Designing a Minibinder for Mediator Subunit 6

How can a small helical protein cover a surface where oily side chains lie among charged ones? Burying the first is usually favorable, while burying the second costs hydration unless a partner compensates. Mediator of RNA polymerase II transcription subunit 6, from Cyanidiaceae, poses this problem for a 63-residue binder with two helices.

Target sequence: MDELNSPLGERAQGASLAHVVWSDPQWLERYPLTFENVLTYFSRSPFYDPTCNNELVRMQMHPELQGEMLYYTQREEELLLGMQGVEYVPLCSSDAHELFIIRKQVRRSADEVHVTNLYYILYGQVYEAPAFSTVLLVRLRQSADFLVRSLGLLRQWLSKKEYGEPGATGHGHEDTLLLQLLRKAQQRNRQL

Starting binder: SRKRRLLLKIIDIIEELIRRVRELEEEMEEDEDDEDIDEEIEEILQEIAVGLHAIIPILQMPS

Predicted starting complex, target first:
């Protein structure tokens, strides 16, 4: 076994985690992800700060269950409002629990937080996403109708390809729409 | 393929998030400046942007 399996090696060769994709397949075999348990899953990743306020609250609420399956609840959310420091908030999940978004933030009061990082979990794989500026979010909002139309066309293209339409060469048209969508999103990210 | 199914699923997620933004925008049309609604819209837009960013690693997957 190499040094990467040591406790220090599990941090993925130093401080930078920007290119790390993490998962724990053995955990996922035992526990289907839900909105309530996704933070417990995330807490096993290198992106989790073990000194965060979520960890403090969870140990206080469940001292005999340390390291067991814990659920993110409204009670944890309420307790975090009264604390200062690093916290993680699960923001959403899809109906089928294939995508989750987690926000890392520093809380100074019940009404004052500073967002530091966003993470997404796609089929149990955890990624770090860049922070998006307000300018980019405004541009995304203004493009929502175009985005809906483009996603609808992409869905149609992907469905036809799954049916295996013979000689369906929609590659040119639908690939062009996908490329337009991706270029637009990429362009807006550059205008940070 | 896995790539195709992941793309379809990410599309489902993004479309639902856009629907939630549109519902909140309709709620705002009847009212004053509602800071809670504006903040919720911004949070959902961040989630949409994350979903779009997630398309990149899916496209880079081997089939």
């Amino acid at each position: 076994m190499d040094e990467l399996n040591s406790p220090l090696g599990e941090r993925a060769q130093g401080a930078s985690l920007a290119h790390v994709v993490w998962s724990d397949p053995q955990w996922l075999e035992r526990y289907p992800l839900t909105f309530e348990n996704v933070l417990t899953y995330f807490s096993r990743s290198p992106f989790y700060d073990p000194t965060c306020n979520n960890e403090l609250v969870r140990m206080q609420m469940h001292p005999e269950l340390q390291g067991e399956m814990l659920y993110y609840t409204q009670r944890e959310e309420e307790l975090l409002l009264g604390m200062q420091g690093v916290e993680y908030v699960p923001l959403c999940s899809s109906d089928a629990h294939e995508l989750f978004i987690i926000r890392k933030q520093v809380r100074r009061s019940a009404d004052e937080v500073h967002v530091t990082n966003l993470y997404y979990i796609l089929y149990g794989q955890v990624y770090e996403a860049p922070a998006f500026s307000t300018v980019l979010l405004v541009r995304l909002r203004q493009s929502a109708d175009f985005l809906v139309r483009s996603l609808g066309l992409l869905r149609q293209w992907l469905s036809k390809k799954e049916y295996g339409e013979p000689g369906a060469t929609g590659h040119g048209h639908e690939d062009t729409l996908l490329l337009q969508l991706l270029r637009k999103a990429q362009q807006r990210n550059r205008q940070l | 393929s896995r790539k195709r199914r992941l793309l379809l699923k990410i599309i489902d997620i993004i479309e639902e998030l856009i629907r939630r933004v549109r519902e909140l925008e309709e709620e705002m049309e009847e009212d004053e400046d509602d800071e809670d609604i504006d903040e919720e819209i911004e949070e959902i837009l961040q989630e949409i942007a994350v979903g779009l960013h997630a398309i990149i690693p899916i496209l880079q997957m081997p089939s």

Every structure and binding verdict here is a prediction from a modelled interface, not a measurement.

1. Problem: Would A49L change predicted binding relative to the starting design? Solution: Yes, it weakens it. Ala49, on binder helix 2, touches target Phe132. Leucine also reaches target Leu136, but the binder shifts, and its Ile13 leaves target Ser94. The larger side chain may not fit without displacing the helices.

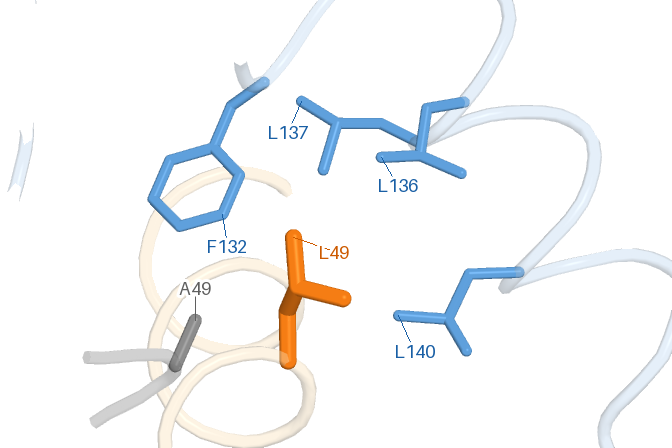
A49L with target Phe132, Leu136, Leu137 and Leu140; in close-ups, old side chains are gray, new ones orange and target residues blue. The close-ups each come from a single predicted structure, whose polar contacts are dashed; the text counts only contacts that most of the models share.

2. Problem: Is I14T/E43K/A49S a predicted upgrade or downgrade? Solution: A large downgrade, with no reliable binding arrangement. Binder Ile14 and Ala49, which meet target Leu151 and Phe132, become polar. Binder Glu43, paired with target Arg103, reverses charge. Any of these could be responsible.

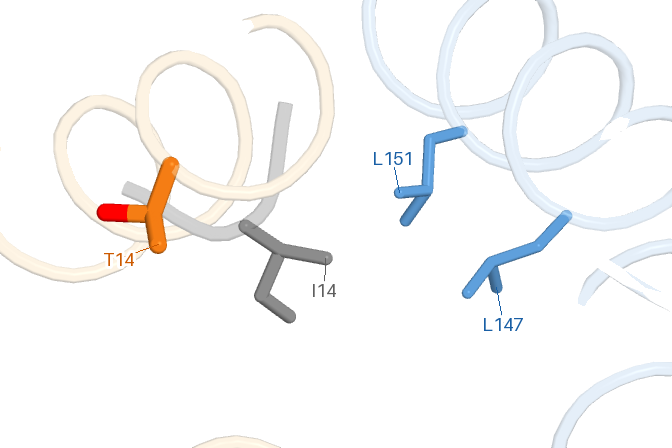
I14T near target Leu147 and Leu151, overlaid on the earlier pose.

3. Problem: Does L7R/K9M/E15K improve or spoil predicted binding? Solution: It spoils it badly, leaving the binder's placement uncertain. On helix 1, a charge replaces the leucine against target Leu158, and the side chains that form salt bridges to target Glu98 and Arg155 are gone. Binder Lys15 might also repel that arginine.

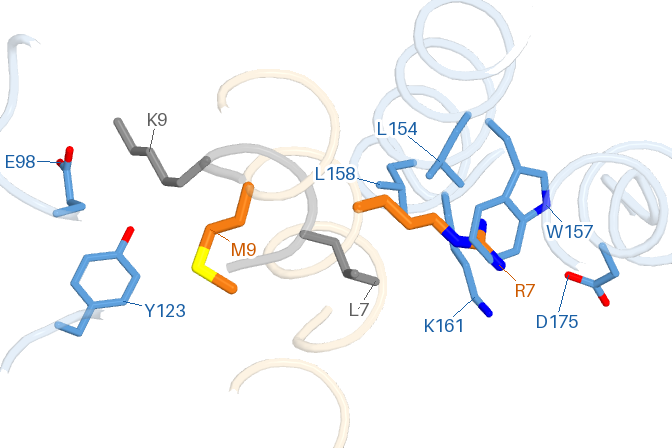
K9M and L7R near target Glu98, Tyr123 and Leu158, overlaid on the earlier pose.

4. Problem: Does L7Y enhance predicted affinity over the running best? Solution: No, it is greatly diminished, and no dependable complex emerges. This lone replacement marks binder position 7 as sensitive. Leucine's shape probably suits target Leu158 better than a broad aromatic ring does.

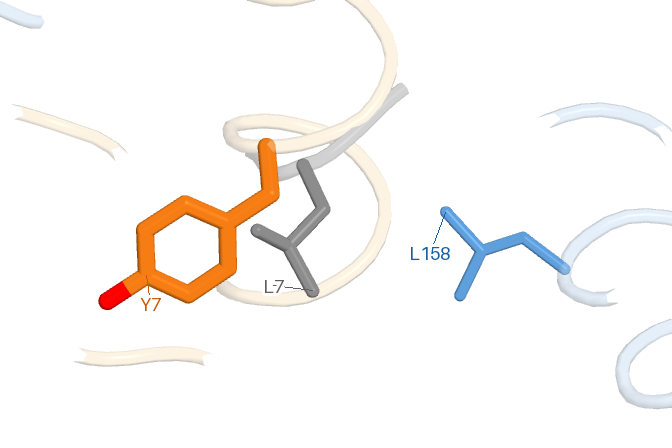
L7Y near target Leu158, overlaid on the earlier pose.

5. Problem: True or false: I11Y/A49Q/L52Y weakens predicted binding. Solution: True, severely, with no trustworthy pose. Binder Ile11 originally nestles against target Leu151, Leu154 and Arg155, while Ala49 meets target Phe132 and Leu52 meets target Leu147. All the replacements are larger and more polar, so crowding is plausible but cannot be pinned on one.

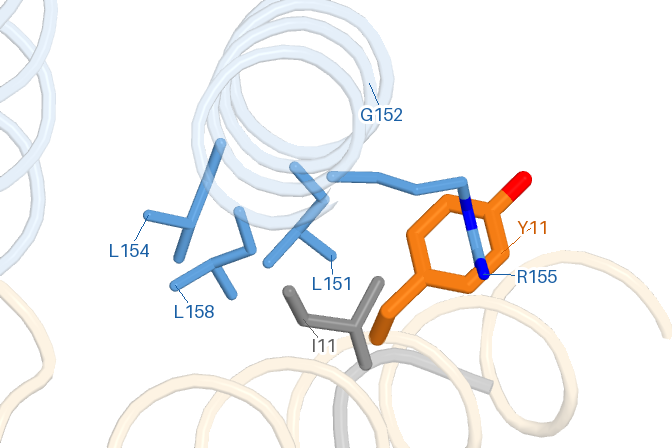
I11Y near target Leu151, Leu154 and Arg155, overlaid on the earlier pose.

6. Problem: On predicted binding, is P57R a keep, a cut or indifferent? Solution: Indifferent, so the starting design stays. Pro57, late in binder helix 2, touches target Tyr127. Arginine retains that contact and hydrogen-bonds to target Tyr120. However, the pose moves and binder Leu6 leaves target Tyr123, so gains and losses may cancel.

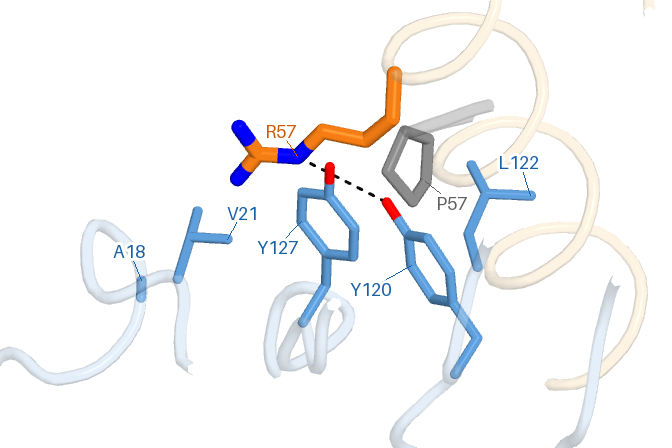
P57R with target Tyr120, Leu122 and Tyr127.

7. Problem: Would L7I/I18K/Q46V alter predicted binding? Solution: Yes, it is far weaker, with no convincing pose. Lysine brings charge where binder Ile18 meets target Leu147 and Val148. The other replacements put β-branched residues, less favorable in helices, where the binder touches target Leu158, Leu118 and Leu137. Their effects cannot be separated.

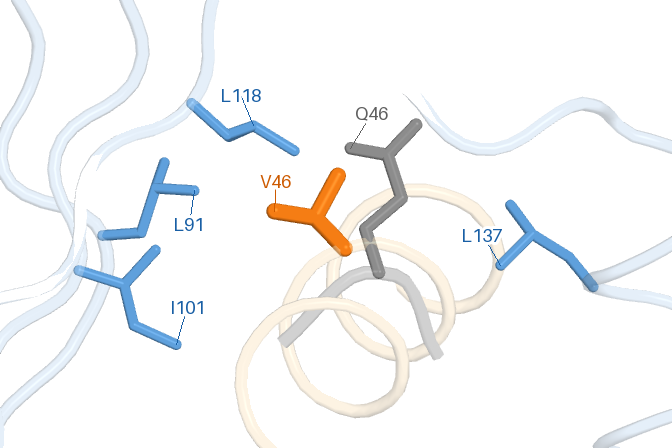
Q46V near target Leu118 and Leu137, overlaid on the earlier pose.

8. Problem: Is D12E/E15W/E25D an upgrade or a downgrade in the model? Solution: A steep downgrade, and the binding geometry is unresolved. Binder Asp12 and Glu15 originally pair with target Arg155, and Glu25 with target Arg141. Tryptophan removes a charge and adds bulk, making it a suspect, though the resized acids could contribute.

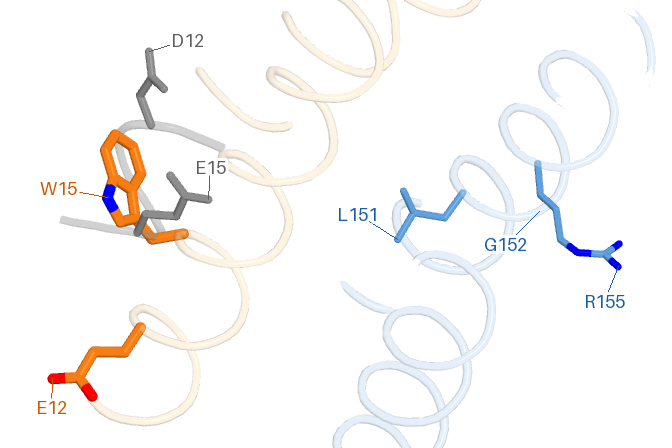
E15W and D12E with target Leu151, Gly152 and Arg155.

9. Problem: Does K9H/V50Y/H53K tend to improve or spoil modelled binding? Solution: It spoils it heavily, and no credible complex forms. Binder Val50 sits among target Ile101, Leu118, Tyr120, Ala129 and Phe132, where tyrosine may not fit. The other replacements alter the binder's partners for target Glu98 and Pro130, so the cause stays open.

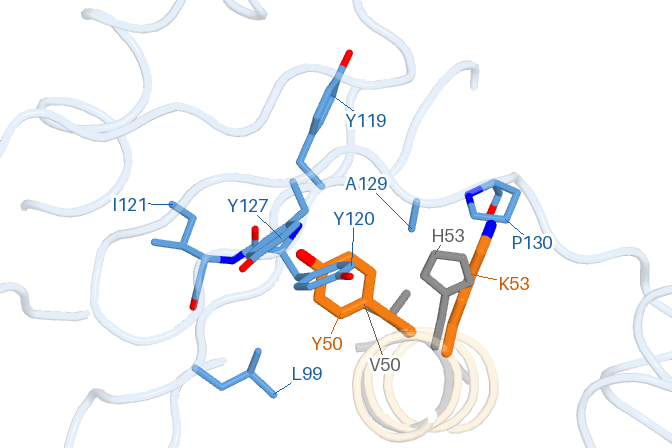
V50Y and H53K near target Tyr120, Ala129 and Pro130, overlaid on the earlier pose.

10. Problem: Does Q46M/E47I/P57R enhance predicted affinity? Solution: Yes, greatly, and it becomes the running best. Binder Gln46 touches target Leu118 and Leu137; methionine keeps Leu137 and reaches Phe132. Binder Glu47 lies against target Leu91, Cys92 and Ile101, whereas isoleucine only grazes this area. Binder Arg57 again hydrogen-bonds to target Tyr120, and the pose shifts. Since P57R alone changes little, the gain probably involves removing polar groups from an oily patch, though neither other replacement is isolated.

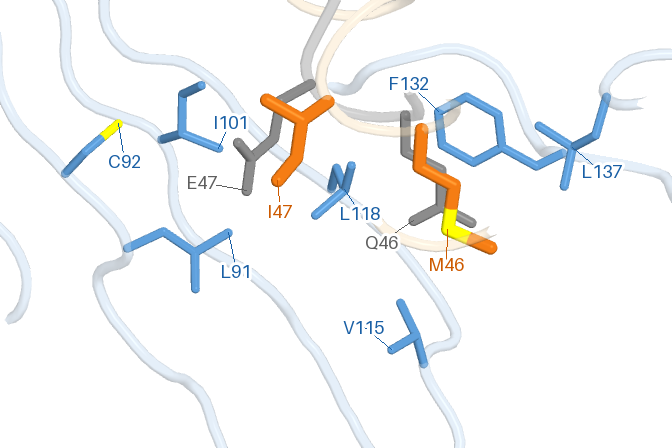
Q46M and E47I with target Leu91, Ile101, Leu118, Phe132 and Leu137.

11. Problem: True or false: R22Y lowers predicted affinity. Solution: True. Arg22, on binder helix 1, forms a salt bridge with target Asp145. Tyrosine hydrogen-bonds to that aspartate and touches target Ala144, which apparently does not make up for the lost charge pairing.

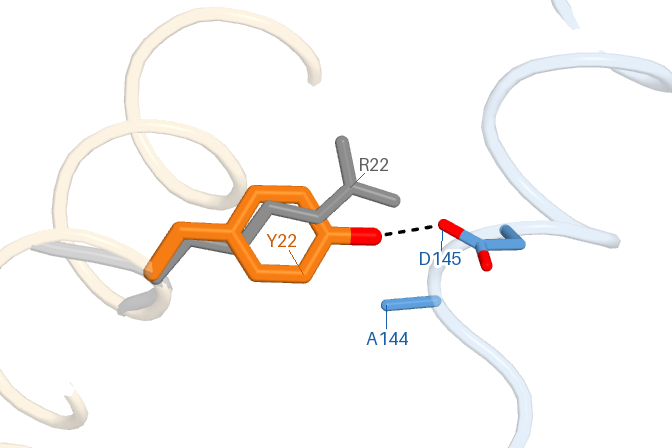
R22Y with target Ala144 and Asp145, the old binder overlaid on the new pose.

12. Problem: Keep, cut or indifferent for E25D? Solution: Indifferent; predicted binding is flat, and glutamate stays. The shorter acid on binder helix 1 no longer lies along target Arg141 but preserves the salt bridge. Charge seems to matter more than length here.

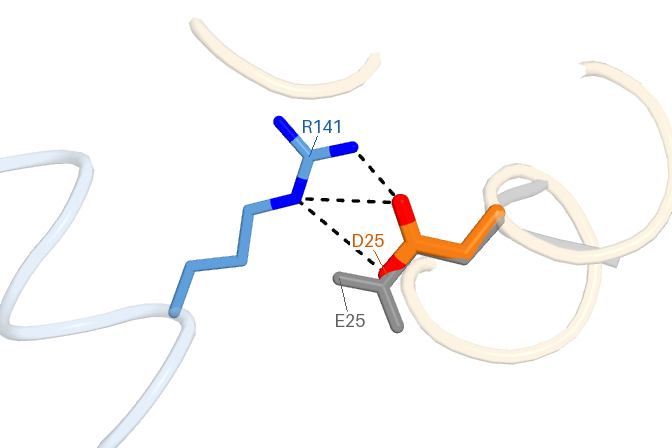
E25D with target Arg141, the old binder overlaid on the new pose.

13. Problem: Would L7Y/E42M/I48A bind differently from the running best? Solution: Yes, far more weakly in the prediction. Binder Tyr7 still touches target Leu158, and Met42 touches target Leu137 as glutamate does. Binder Ala48, however, loses isoleucine's contact with target Leu140. That gap may hurt, but L7Y is already damaging alone in variant 4.

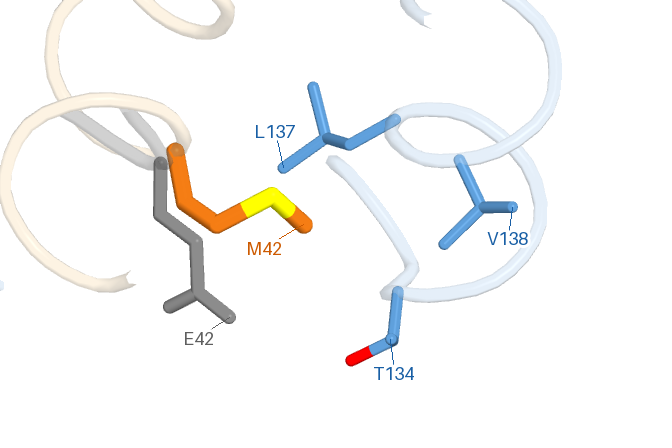
E42M with target Thr134, Leu137 and Val138, the old binder overlaid on the new pose.

14. Problem: Is E15D a predicted upgrade or downgrade? Solution: Neither; it is a sideways move, and glutamate stays. Either acid at binder position 15 forms a salt bridge with target Arg155. This fits a preference for negative charge, which the lysine and tryptophan in variants 3 and 8 lack.

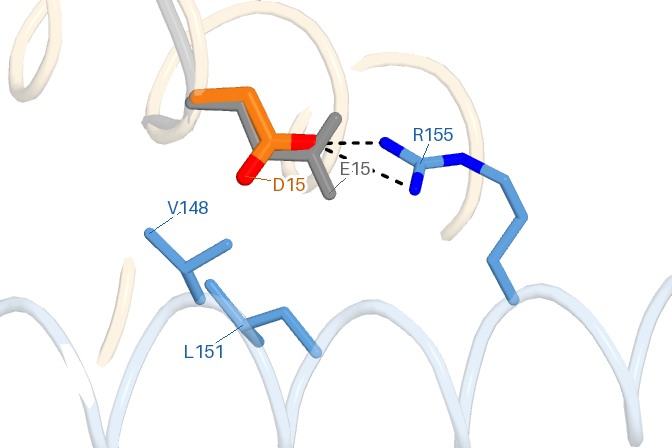
E15D with target Val148, Leu151 and Arg155, the old binder overlaid on the new pose.

15. Problem: Does G51L improve or spoil predicted binding? Solution: It improves it and joins the running best. Gly51, in binder helix 2, has no persistent target contact. Leucine lightly brushes target Leu99, Ile101 and Leu181, while binder Ile13 gains target Leu178. Leucine may fill an oily gap and also steady the helix.

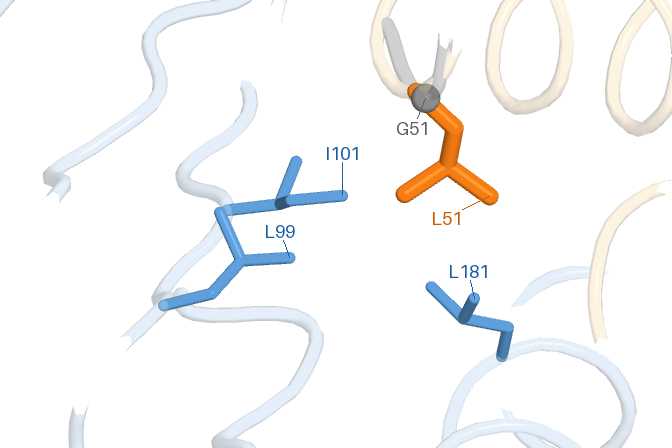
G51L with target Leu99, Ile101 and Leu181, the old binder overlaid on the new pose.

16. Problem: Does E43D/L51M/L52P enhance predicted affinity? Solution: No, it is diminished, and the variant is dropped. Binder Asp43 keeps the salt bridge to target Arg103 but loses the one to Arg188. Binder Met51 rests against target Leu99 and Ile101. Binder Pro52 gives up leucine's contact with target Leu147 and may bend the helix. The pose shifts, and no single cause is established.

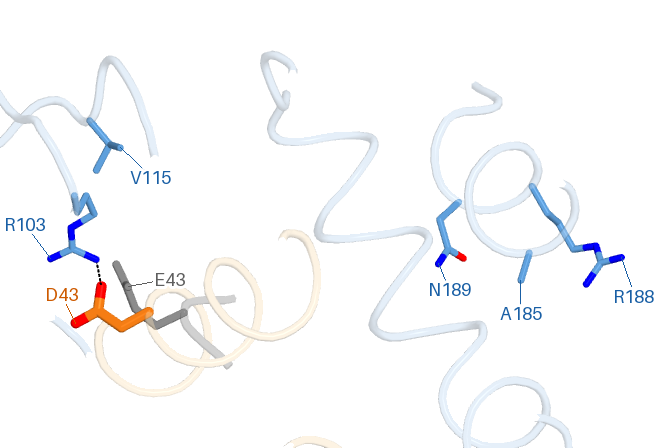
E43D with target Arg103, Ala185 and Arg188.

The best design overall is variant 15, which carries Q46M/E47I/G51L/P57R. Its modelled interface is confident, and it is predicted to bind far better than the start.

Final binder: SRKRRLLLKIIDIIEELIRRVRELEEEMEEDEDDEDIDEEIEEILMIIAVLLHAIIRILQMPS

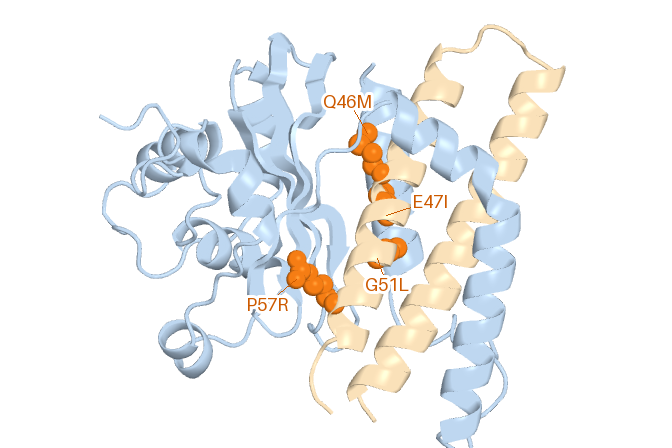
The final complex, with the target pale blue, the binder pale orange and side chains that differ from the start as orange spheres.

The predictions favor an aliphatic binder face bordered by complementary charges. On helix 1, Leu7, Ile11, Ile14 and Ile18 cover the target helix from Leu147 to Leu158. On helix 2, they favor nonpolar side chains at 46, 47 and 51, alongside Ile48, Val50 and Leu52, with a small residue at 49 against target Phe132. Binder Arg57 is compatible but shows no benefit alone.

Around that face, the modelled interface pairs binder acids at 12 and 15 with target Arg155, at 25 with Arg141, and at 43 with Arg103 and Arg188. Either acid serves at 15 or 25. Binder Arg22 supplies the positive partner for target Asp145.

The predictions argue directly against tyrosine at binder positions 7 and 22 and leucine at 49. Less certainly, because these changes come only in combinations, they discourage reversing paired charges, putting charges or large rings into the aliphatic face, and placing proline at 52.